The target is a TIGR04563 family protein from Myxococcota.

Target sequence: MAGTDKRKQSLYFPEEMLKEIQEEANRQDRSLSWVVQQAWKIARDRIKSFPAVNDVTGDERQDPREEGRS

Starting antibody Fv, with each chain numbered sequentially: VH: EVQLVESGGGLVQPGGSLRLSCAASEFTISDYAMSWVRQAPGKGLEWVSVIYKGGNTLYADSVKGRFTISRDNSKNTLYLQMNSLRAEDTGVYYCARSLNGRFYYWGQGTLVTVSS VL: DIQMTQSPSSLSASVGDRVTITCQASQDISAELNWYQQKPGKAPKLLIFDADDLQTGVPSRFSASGSGTDFTFTISSLQPEDIATYYCHQVWDPLTTFGQGTRLEIK

Predicted structure:
């Protein structure tokens, strides 16, 4: 689809997590998107350090289905 | 229906003071961020100040130190205390209810004229 | 402060014309931009939020797009009641700012 802004995406959240994000957005008078972007900025280096399926070194119990889902 | 009604505008000399009120109806003022936005005659909109749901405040640099935003929850009313007024403060002052950074509801405005 | 620059400052168009107004931010503001309509003697009215989301009750001839620094507001077929001044409004920074406005008239 030509001309579509690829920066807009739909996400699924657990109900209680979404409620917390909405409450924080309301408290700060900010968008949900802004809150999620701040959360990523805080957590990005930690998340980038998580092993992925193809990064396994010496631990055979790693299965993508057993790691946290996004 | 949600309504915001500003009052307290008028003619004042430079260096003077004025207190604006914004009476809210059909909602609880402390449940929202509330802002003042002004507009000089024939000019664009300029945000002035906000009071957040939790009571913290923020001001535009052009008014910081001279203006104080506040609210009285028992009267469901927002205020703007304007001190040390200058000619460039002349304009229509709107109060606005904000949610998620969007000004969904506005009052009709009250005119402040700062002139010798 | 984030400066918002609207173009053009004023514009005349005929009923039925497609009208385009642009807004440029002095830094990346993601999609944290609103559009307001202000008719003479009235308070502003929110038309569009989050850069491209139409507020409930706003006619479908209004649309907008953009992200980052460059934003566009469009009226697909100008109507007489669309005579107004239009403002963009960034909300990325808590020190929120408006564009200088675009005054729209009918020829």
């Amino acid at each position: 689809m030509a001309g579509t802004d690829k920066r807009k995406q739909s996400l699924y959240f657990p109900e209680e997590m979404l409620k917390e994000i909405q409450e924080e957005a309301n408290r700060q008078d900010r968008s949900l998107s802004w809150v999620v972007q701040q959360a990523w900025k805080i957590a990005r280096d930690r998340i980038k350090s998580f092993p992925a399926v193809n990064d396994v070194t010496g631990d055979e119990r790693q299965d993508p289905r057993e790691e946290g889902r996004s | 229906e949600v309504q915001l009604v500003e009052s307290g505008g008028g003619l004042v000399q430079p260096g003077g003071s004025l207190r604006l009120s914004c009476a809210a109806s059909e909602f609880t003022i402390s449940d929202y961020a509330m802002s003042w936005v002004r507009q000089a005659p024939g000019k664009g909109l300029e945000w002035v100040s906000v009071i957040y749901k939790g009571g913290n405040t923020l001001y535009a640099d052009s008014v910081k130190g001279r203006f104080t935003i506040s609210r009285d929850n028992s009267k469901n009313t927002l205020y703007l205390q304007m001190n040390s007024l200058r000619a460039e403060d002349t304009g229509v002052y709107y109060c606005a209810r904000s949610l998620n950074g969007r000004f969904y509801y506005w009052g009709q405005g009250t005119l402040v004229t700062v002139s010798s | 402060d984030i400066q918002m620059t609207q173009s053009p400052s004023s514009l005349s168009a005929s009923v039925g014309d497609r009208v385009t107004i642009t807004c440029q931010a002095s830094q990346d503001i993601s999609a944290e931009l609103n559009w307001y309509q202000q008719k003479p003697g009235k308070a502003p009215k929110l038309l569009i939020f989050d850069a491209d989301d139409l507020q409930t009750g706003v006619p479908s001839r209004f649309s907008a797009s953009g992200s980052g620094t460059d934003f566009t507001f469009t009226i697909s077929s100008l109507q007489p009641e669309d005579i107004a001044t239009y403002y963009c409004h960034q909300v990325w920074d808590p020190l929120t700012t408006f564009g200088q406005g675009t005054r729209l008239e009918i020829k």

Every structure and binding outcome here is a prediction, with no measurement behind it.

## Design 1

Does binding survive heavy L99P + light V91L intact? No, it is predicted to weaken sharply, and the starting design remains the incumbent.

Heavy Leu99 originally rests against target Asn26, and the backbone of light Val91 hydrogen-bonds to target Arg30. The variant cannot be placed reliably on the target. Proline may distort the heavy CDR3 loop, but neither mutation is tested alone.

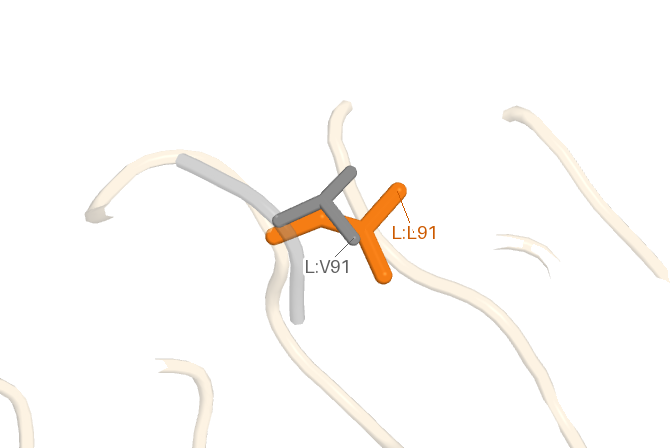
Light V91L, with no target residue near enough to draw; close-ups show old side chains in gray, new ones in orange and target residues in blue. Each close-up shows one of several predicted models, with close polar atoms joined by dashes; the text goes by what most predictions agree on, which may be fewer bonds.

## Design 2

Would heavy L99G + N100R make a stronger or weaker binder? Neither; predicted binding is comparable, so the incumbent stays.

Heavy Gly99 gives up target Asn26 and only grazes Asp29. Heavy Arg100 keeps asparagine's hydrogen bonds to target Asn26 and Asp29, and trades the bond to Arg30's backbone for contact with Arg30 and Leu32. Gains and losses may cancel.

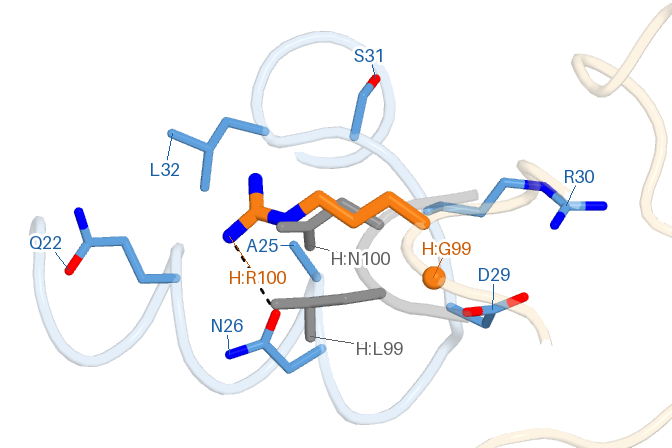
Heavy L99G + N100R near target Asn26, Asp29, Arg30 and Leu32.

## Design 3

Does heavy Y52F + light D28Y hold the target more firmly than the incumbent does? Yes, more firmly in the prediction, and this becomes the incumbent.

Heavy Phe52 lies against target Gln28 and Asp29, as tyrosine did. Light position 28 loses its salt bridge to target Arg7 and merely brushes Gln37. The pose shifts: heavy Asn100 and light Glu32 shed hydrogen bonds, while light Glu32 and Trp92 gain contacts with target Trp34. The repositioning may matter more than either new side chain.

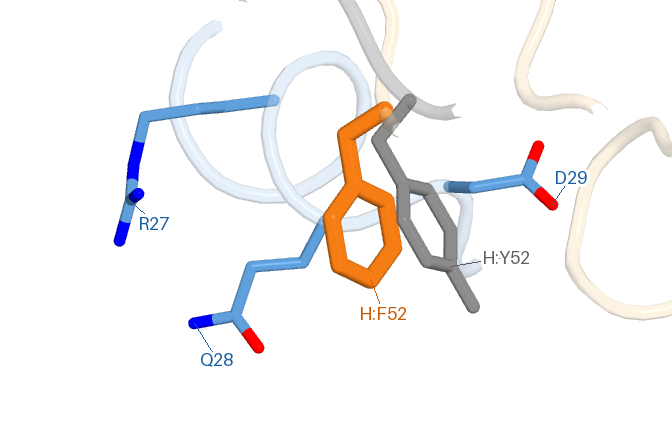
Heavy Y52F beside target Arg27, Gln28 and Asp29.

## Design 4

Is light S30T + E32P an improvement? No; modelled binding is neither better nor worse, and neither mutation is kept.

Light Thr30 preserves serine's hydrogen bond to target Gln37 and adds some packing there. Light Pro32 hardly reaches target Trp34, which glutamate lay against, perhaps offsetting that gain.

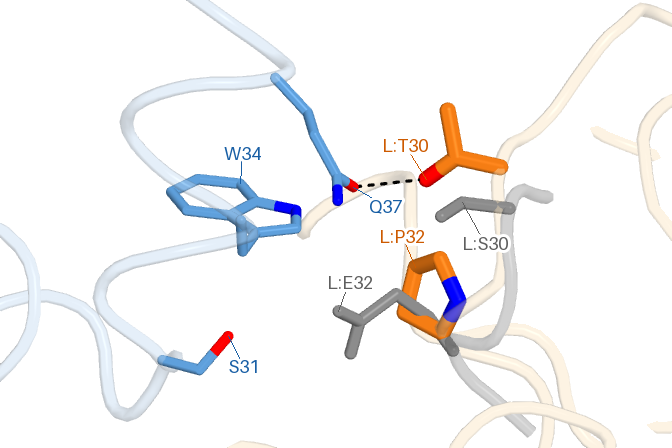
Light S30T + E32P with target Ser31, Trp34 and Gln37.

## Design 5

How does heavy F52I + light Y28D alter the interaction? It is predicted to be diminished, so the incumbent stands.

Heavy Ile52 only skims target Arg27 and Asp29, where the ring covered Gln28 and Asp29. Light Asp28 regains its salt bridge to target Arg7, but the pose moves, taking light Glu32 off target Trp34 and light Trp92 off Gln38. A flat ring seems to suit heavy position 52 better than a branched chain.

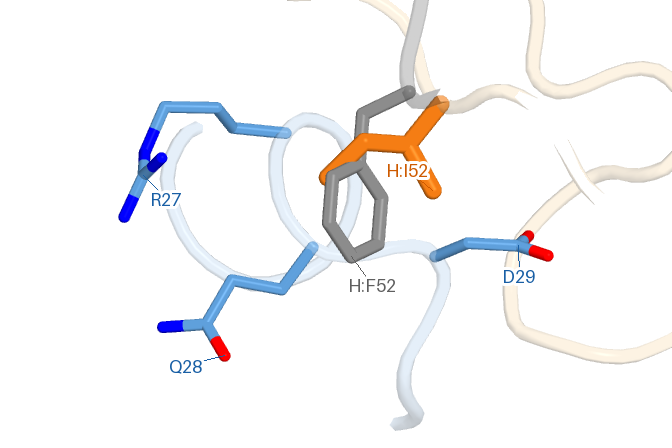
Heavy F52I beside target Arg27, Gln28 and Asp29.

## Design 6

Does binding come through light S30D + D52M + D53N + P94D intact? No, predicted binding falls steeply, and the set is dropped.

In the incumbent, light Ser30 hydrogen-bonds to target Gln37 and light Pro94 leans on target Trp34, while light Asp52 and Asp53 make little or no contact. No dependable complex emerges for the variant. Charged aspartate may be a poor neighbor for the tryptophan ring, though the cause is not isolated.

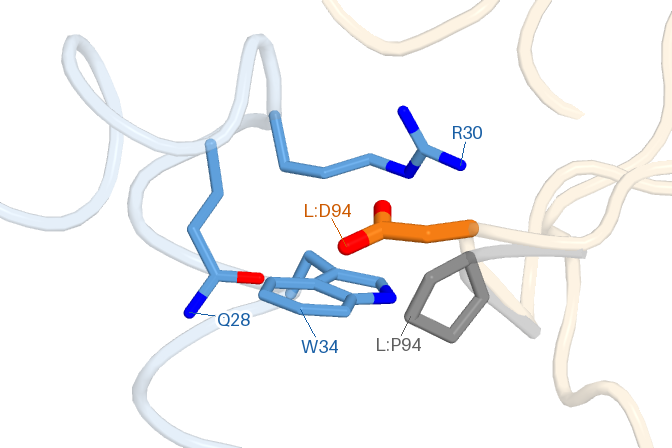
Light P94D laid onto the incumbent's pose, near target Gln28, Arg30 and Trp34.

## Design 7

Would you call heavy N100A + G101L with light S30G + D52Y a stronger or weaker binder? Much weaker, by prediction; nothing carries forward.

Heavy Asn100 and Gly101 normally grip target Asp29 through their backbones. The variant finds no trustworthy binding position. Leucine may crowd that close approach, and light Gly30 lacks the hydroxyl serine offers target Gln37, but these effects cannot be separated.

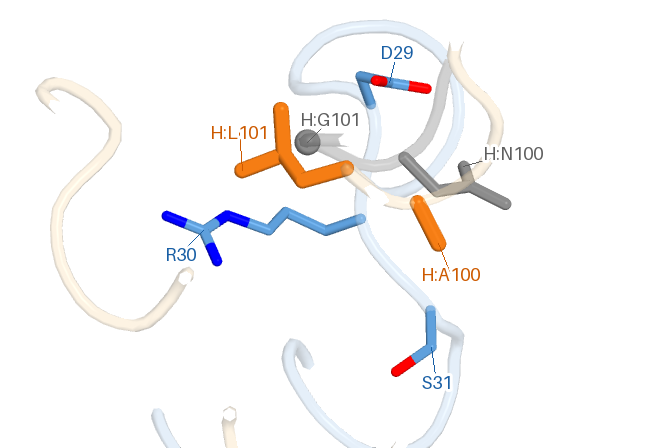
Heavy N100A + G101L with target Asp29, Arg30 and Ser31.

## Design 8

Does heavy A33H + S98D leave the target more tightly held? No, it is expected to be far less tightly held, and the incumbent remains.

Heavy Ala33 sits against target Asp29, and heavy Ser98 hydrogen-bonds to it. The variant's placement is too uncertain to read contacts from. Histidine plausibly crowds the site, while the new aspartate would bring one negative charge toward another.

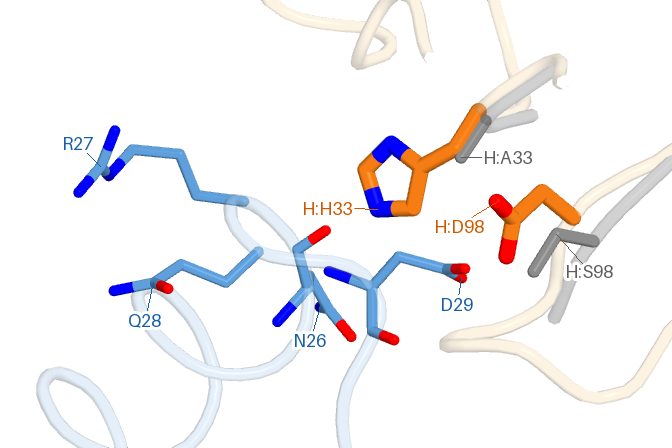
Heavy A33H + S98D laid onto the incumbent's pose, near target Asn26, Arg27, Gln28 and Asp29.

## Design 9

Does heavy F52Y + light V91I represent an improvement? Yes, a predicted improvement, which makes it the incumbent.

Heavy Tyr52 covers target Gln28 and Asp29 just as phenylalanine did. Light Ile91 keeps its backbone hydrogen bond to target Arg30, adds another to Trp34 and nestles against Arg30. The new contacts point toward the larger isoleucine, although it is not tested alone.

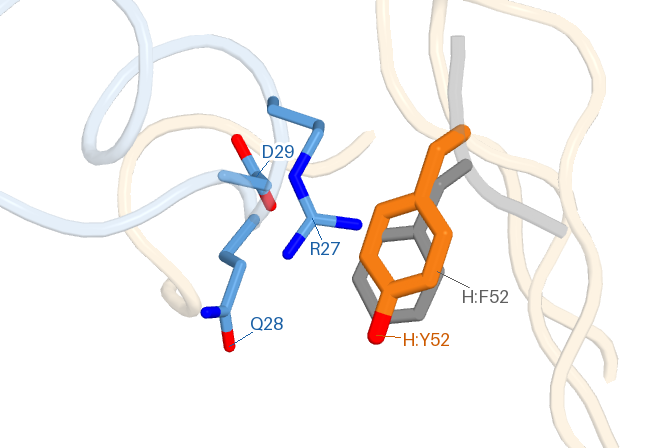
Heavy F52Y beside target Arg27, Gln28 and Asp29.

## Design 10

What does heavy N56D + G101A do to the interaction? It leaves predicted binding about the same, and the incumbent stays.

Heavy Asp56 turns a glancing contact with target Arg27 into a salt bridge. Heavy Ala101 retains the backbone bonds to target Asp29 and presses on Arg30, while light Ile91 loses its packing there. That may be a simple exchange, and a salt bridge can add little once the cost of shedding water is paid.

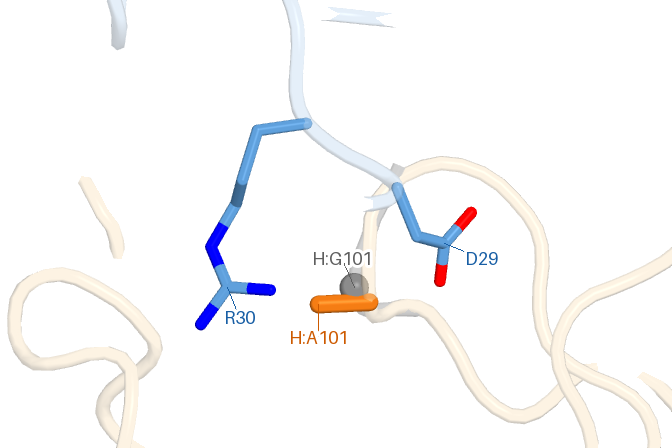
Heavy G101A with target Asp29 and Arg30.

## Design 11

Does binding survive heavy N56D + G101A combined with light Y28D + E32F? Yes, and it is predicted to improve, so this becomes the incumbent.

The heavy mutations repeat their contacts from design 10, where they made little difference, suggesting that the light pair supplies the gain. Light Phe32 spreads across target Ser33, Trp34 and Gln37, where glutamate packed only against Trp34. Light Asp28 just grazes target Lys41, and tyrosine had no lasting contact, so the new ring is the likelier contributor.

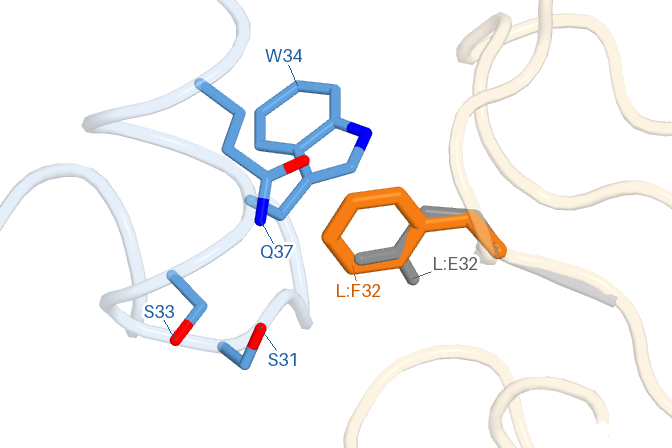
Light E32F with target Ser31, Ser33, Trp34 and Gln37.

## Design 12

If heavy K53T + light I91Y were made, would the binder be stronger or weaker? Neither, according to the prediction, and the pair is not kept.

Heavy Thr53 loses lysine's hydrogen bond and packing with target Asn26. Light Tyr91 keeps the backbone bonds to target Arg30 and Trp34 and adds packing on Arg30, possibly compensating. Backbone bonds can outlast a change of side chain.

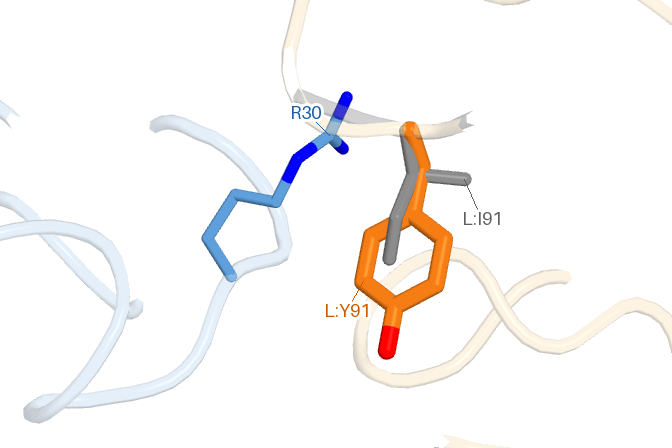
Light I91Y next to target Arg30.

## Design 13

Is the target bound more firmly with heavy S98H + L99R + A101E and light S30H? No, less firmly in the model, so the incumbent holds.

Heavy His98 and light His30 keep the serines' hydrogen bonds to target Asp29 and Gln37, respectively, and heavy Arg99 stays peripheral. Heavy Glu101 retains its backbone bonds but puts a negative charge near target Asp29. Repulsion is a plausible cause, alongside the lost bond from light Ile91 to target Trp34.

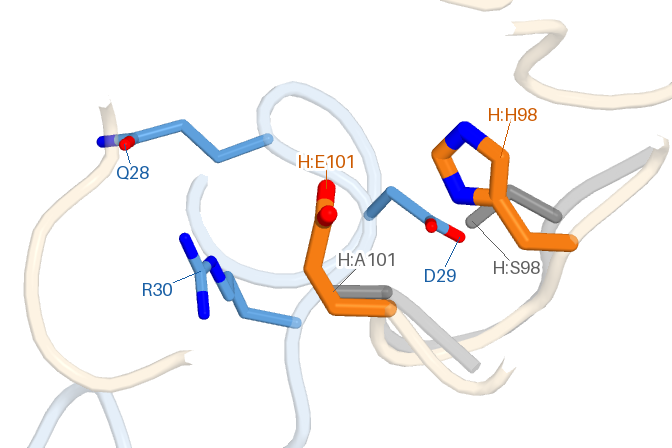
Heavy S98H + A101E with target Gln28, Asp29 and Arg30.

## Design 14

Is heavy S98Y + light P94Q a step forward? No, it is a predicted regression and is set aside.

Heavy Tyr98 hydrogen-bonds to target Arg30 instead of Asp29. Light Gln94 exchanges proline's packing on target Trp34 for a hydrogen bond to Gln28. Heavy Asn100 also loses its packing on target Arg30 and Ser31. The new bonds apparently fail to repay these losses.

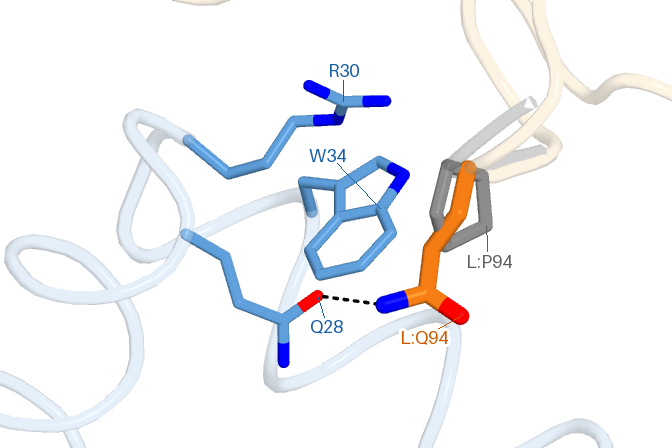
Light P94Q with target Gln28, Arg30 and Trp34.

## Design 15

How does heavy A101Q + light F32E change the interaction? It is greatly diminished in the prediction, and the incumbent stays.

Heavy Gln101 keeps alanine's contacts with target Asp29 and Arg30. Light Glu32 still meets target Trp34 but leaves Ser33 and Gln37, and the backbone bonds from light Ile91 to target Trp34 and light Trp92 to target Gln38 disappear. Losing the ring probably hurts, but earlier incumbents also carry glutamate here, so glutamine's bulk may contribute.

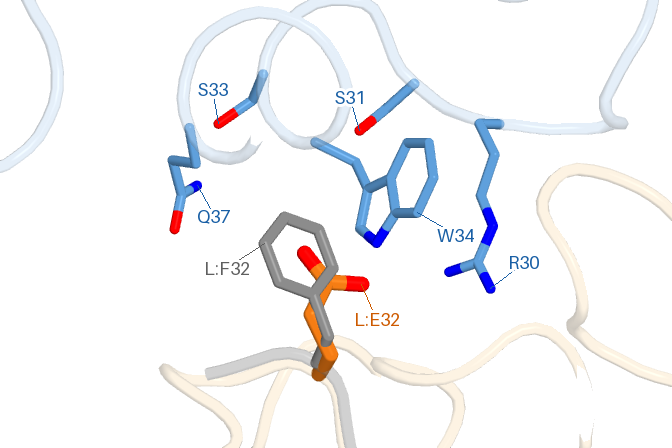
Light F32E with target Arg30, Ser31, Ser33, Trp34 and Gln37.

## What the target wants

Design 11 is the overall best, predicted to bind far better than the start, from which it differs by heavy N56D + G101A and light E32F + V91I.

Its sequence: VH: EVQLVESGGGLVQPGGSLRLSCAASEFTISDYAMSWVRQAPGKGLEWVSVIYKGGDTLYADSVKGRFTISRDNSKNTLYLQMNSLRAEDTGVYYCARSLNARFYYWGQGTLVTVSS VL: DIQMTQSPSSLSASVGDRVTITCQASQDISAFLNWYQQKPGKAPKLLIFDADDLQTGVPSRFSASGSGTDFTFTISSLQPEDIATYYCHQIWDPLTTFGQGTRLEIK

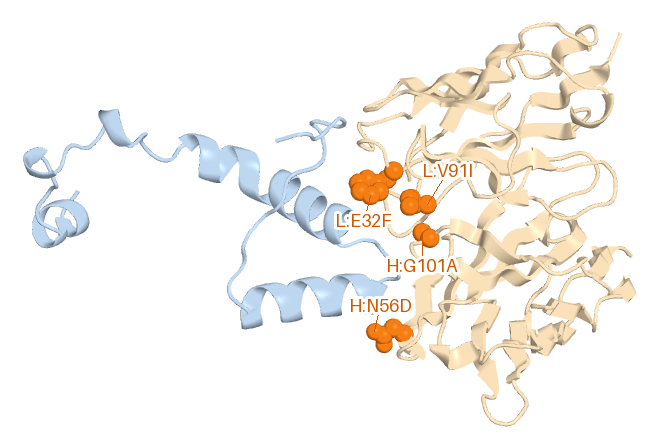
The final complex, with the target pale blue, the binder pale orange and side chains that differ from the start as orange spheres.

Around target Asp29, the predictions favor small residues at heavy 33 and 101, serine's hydrogen bond at heavy 98, an aromatic ring at heavy 52, and backbone bonds from heavy 100 and 101. Heavy Lys53 and Asp56 reach target Asn26 and Arg27, but appear less essential.

Along the target helix around Trp34 and Gln37, they favor phenylalanine at light 32, a hydrogen-bonding side chain at light 30, and retaining light Trp92 and Pro94. Isoleucine or tyrosine suits light 91, whose backbone holds target Arg30 and Trp34.

They disfavor negative charge near target Asp29, bulk at heavy 33 or 101, proline at heavy 99, and giving up packing on target Trp34. Each lesson is inferred from mutations made in combination.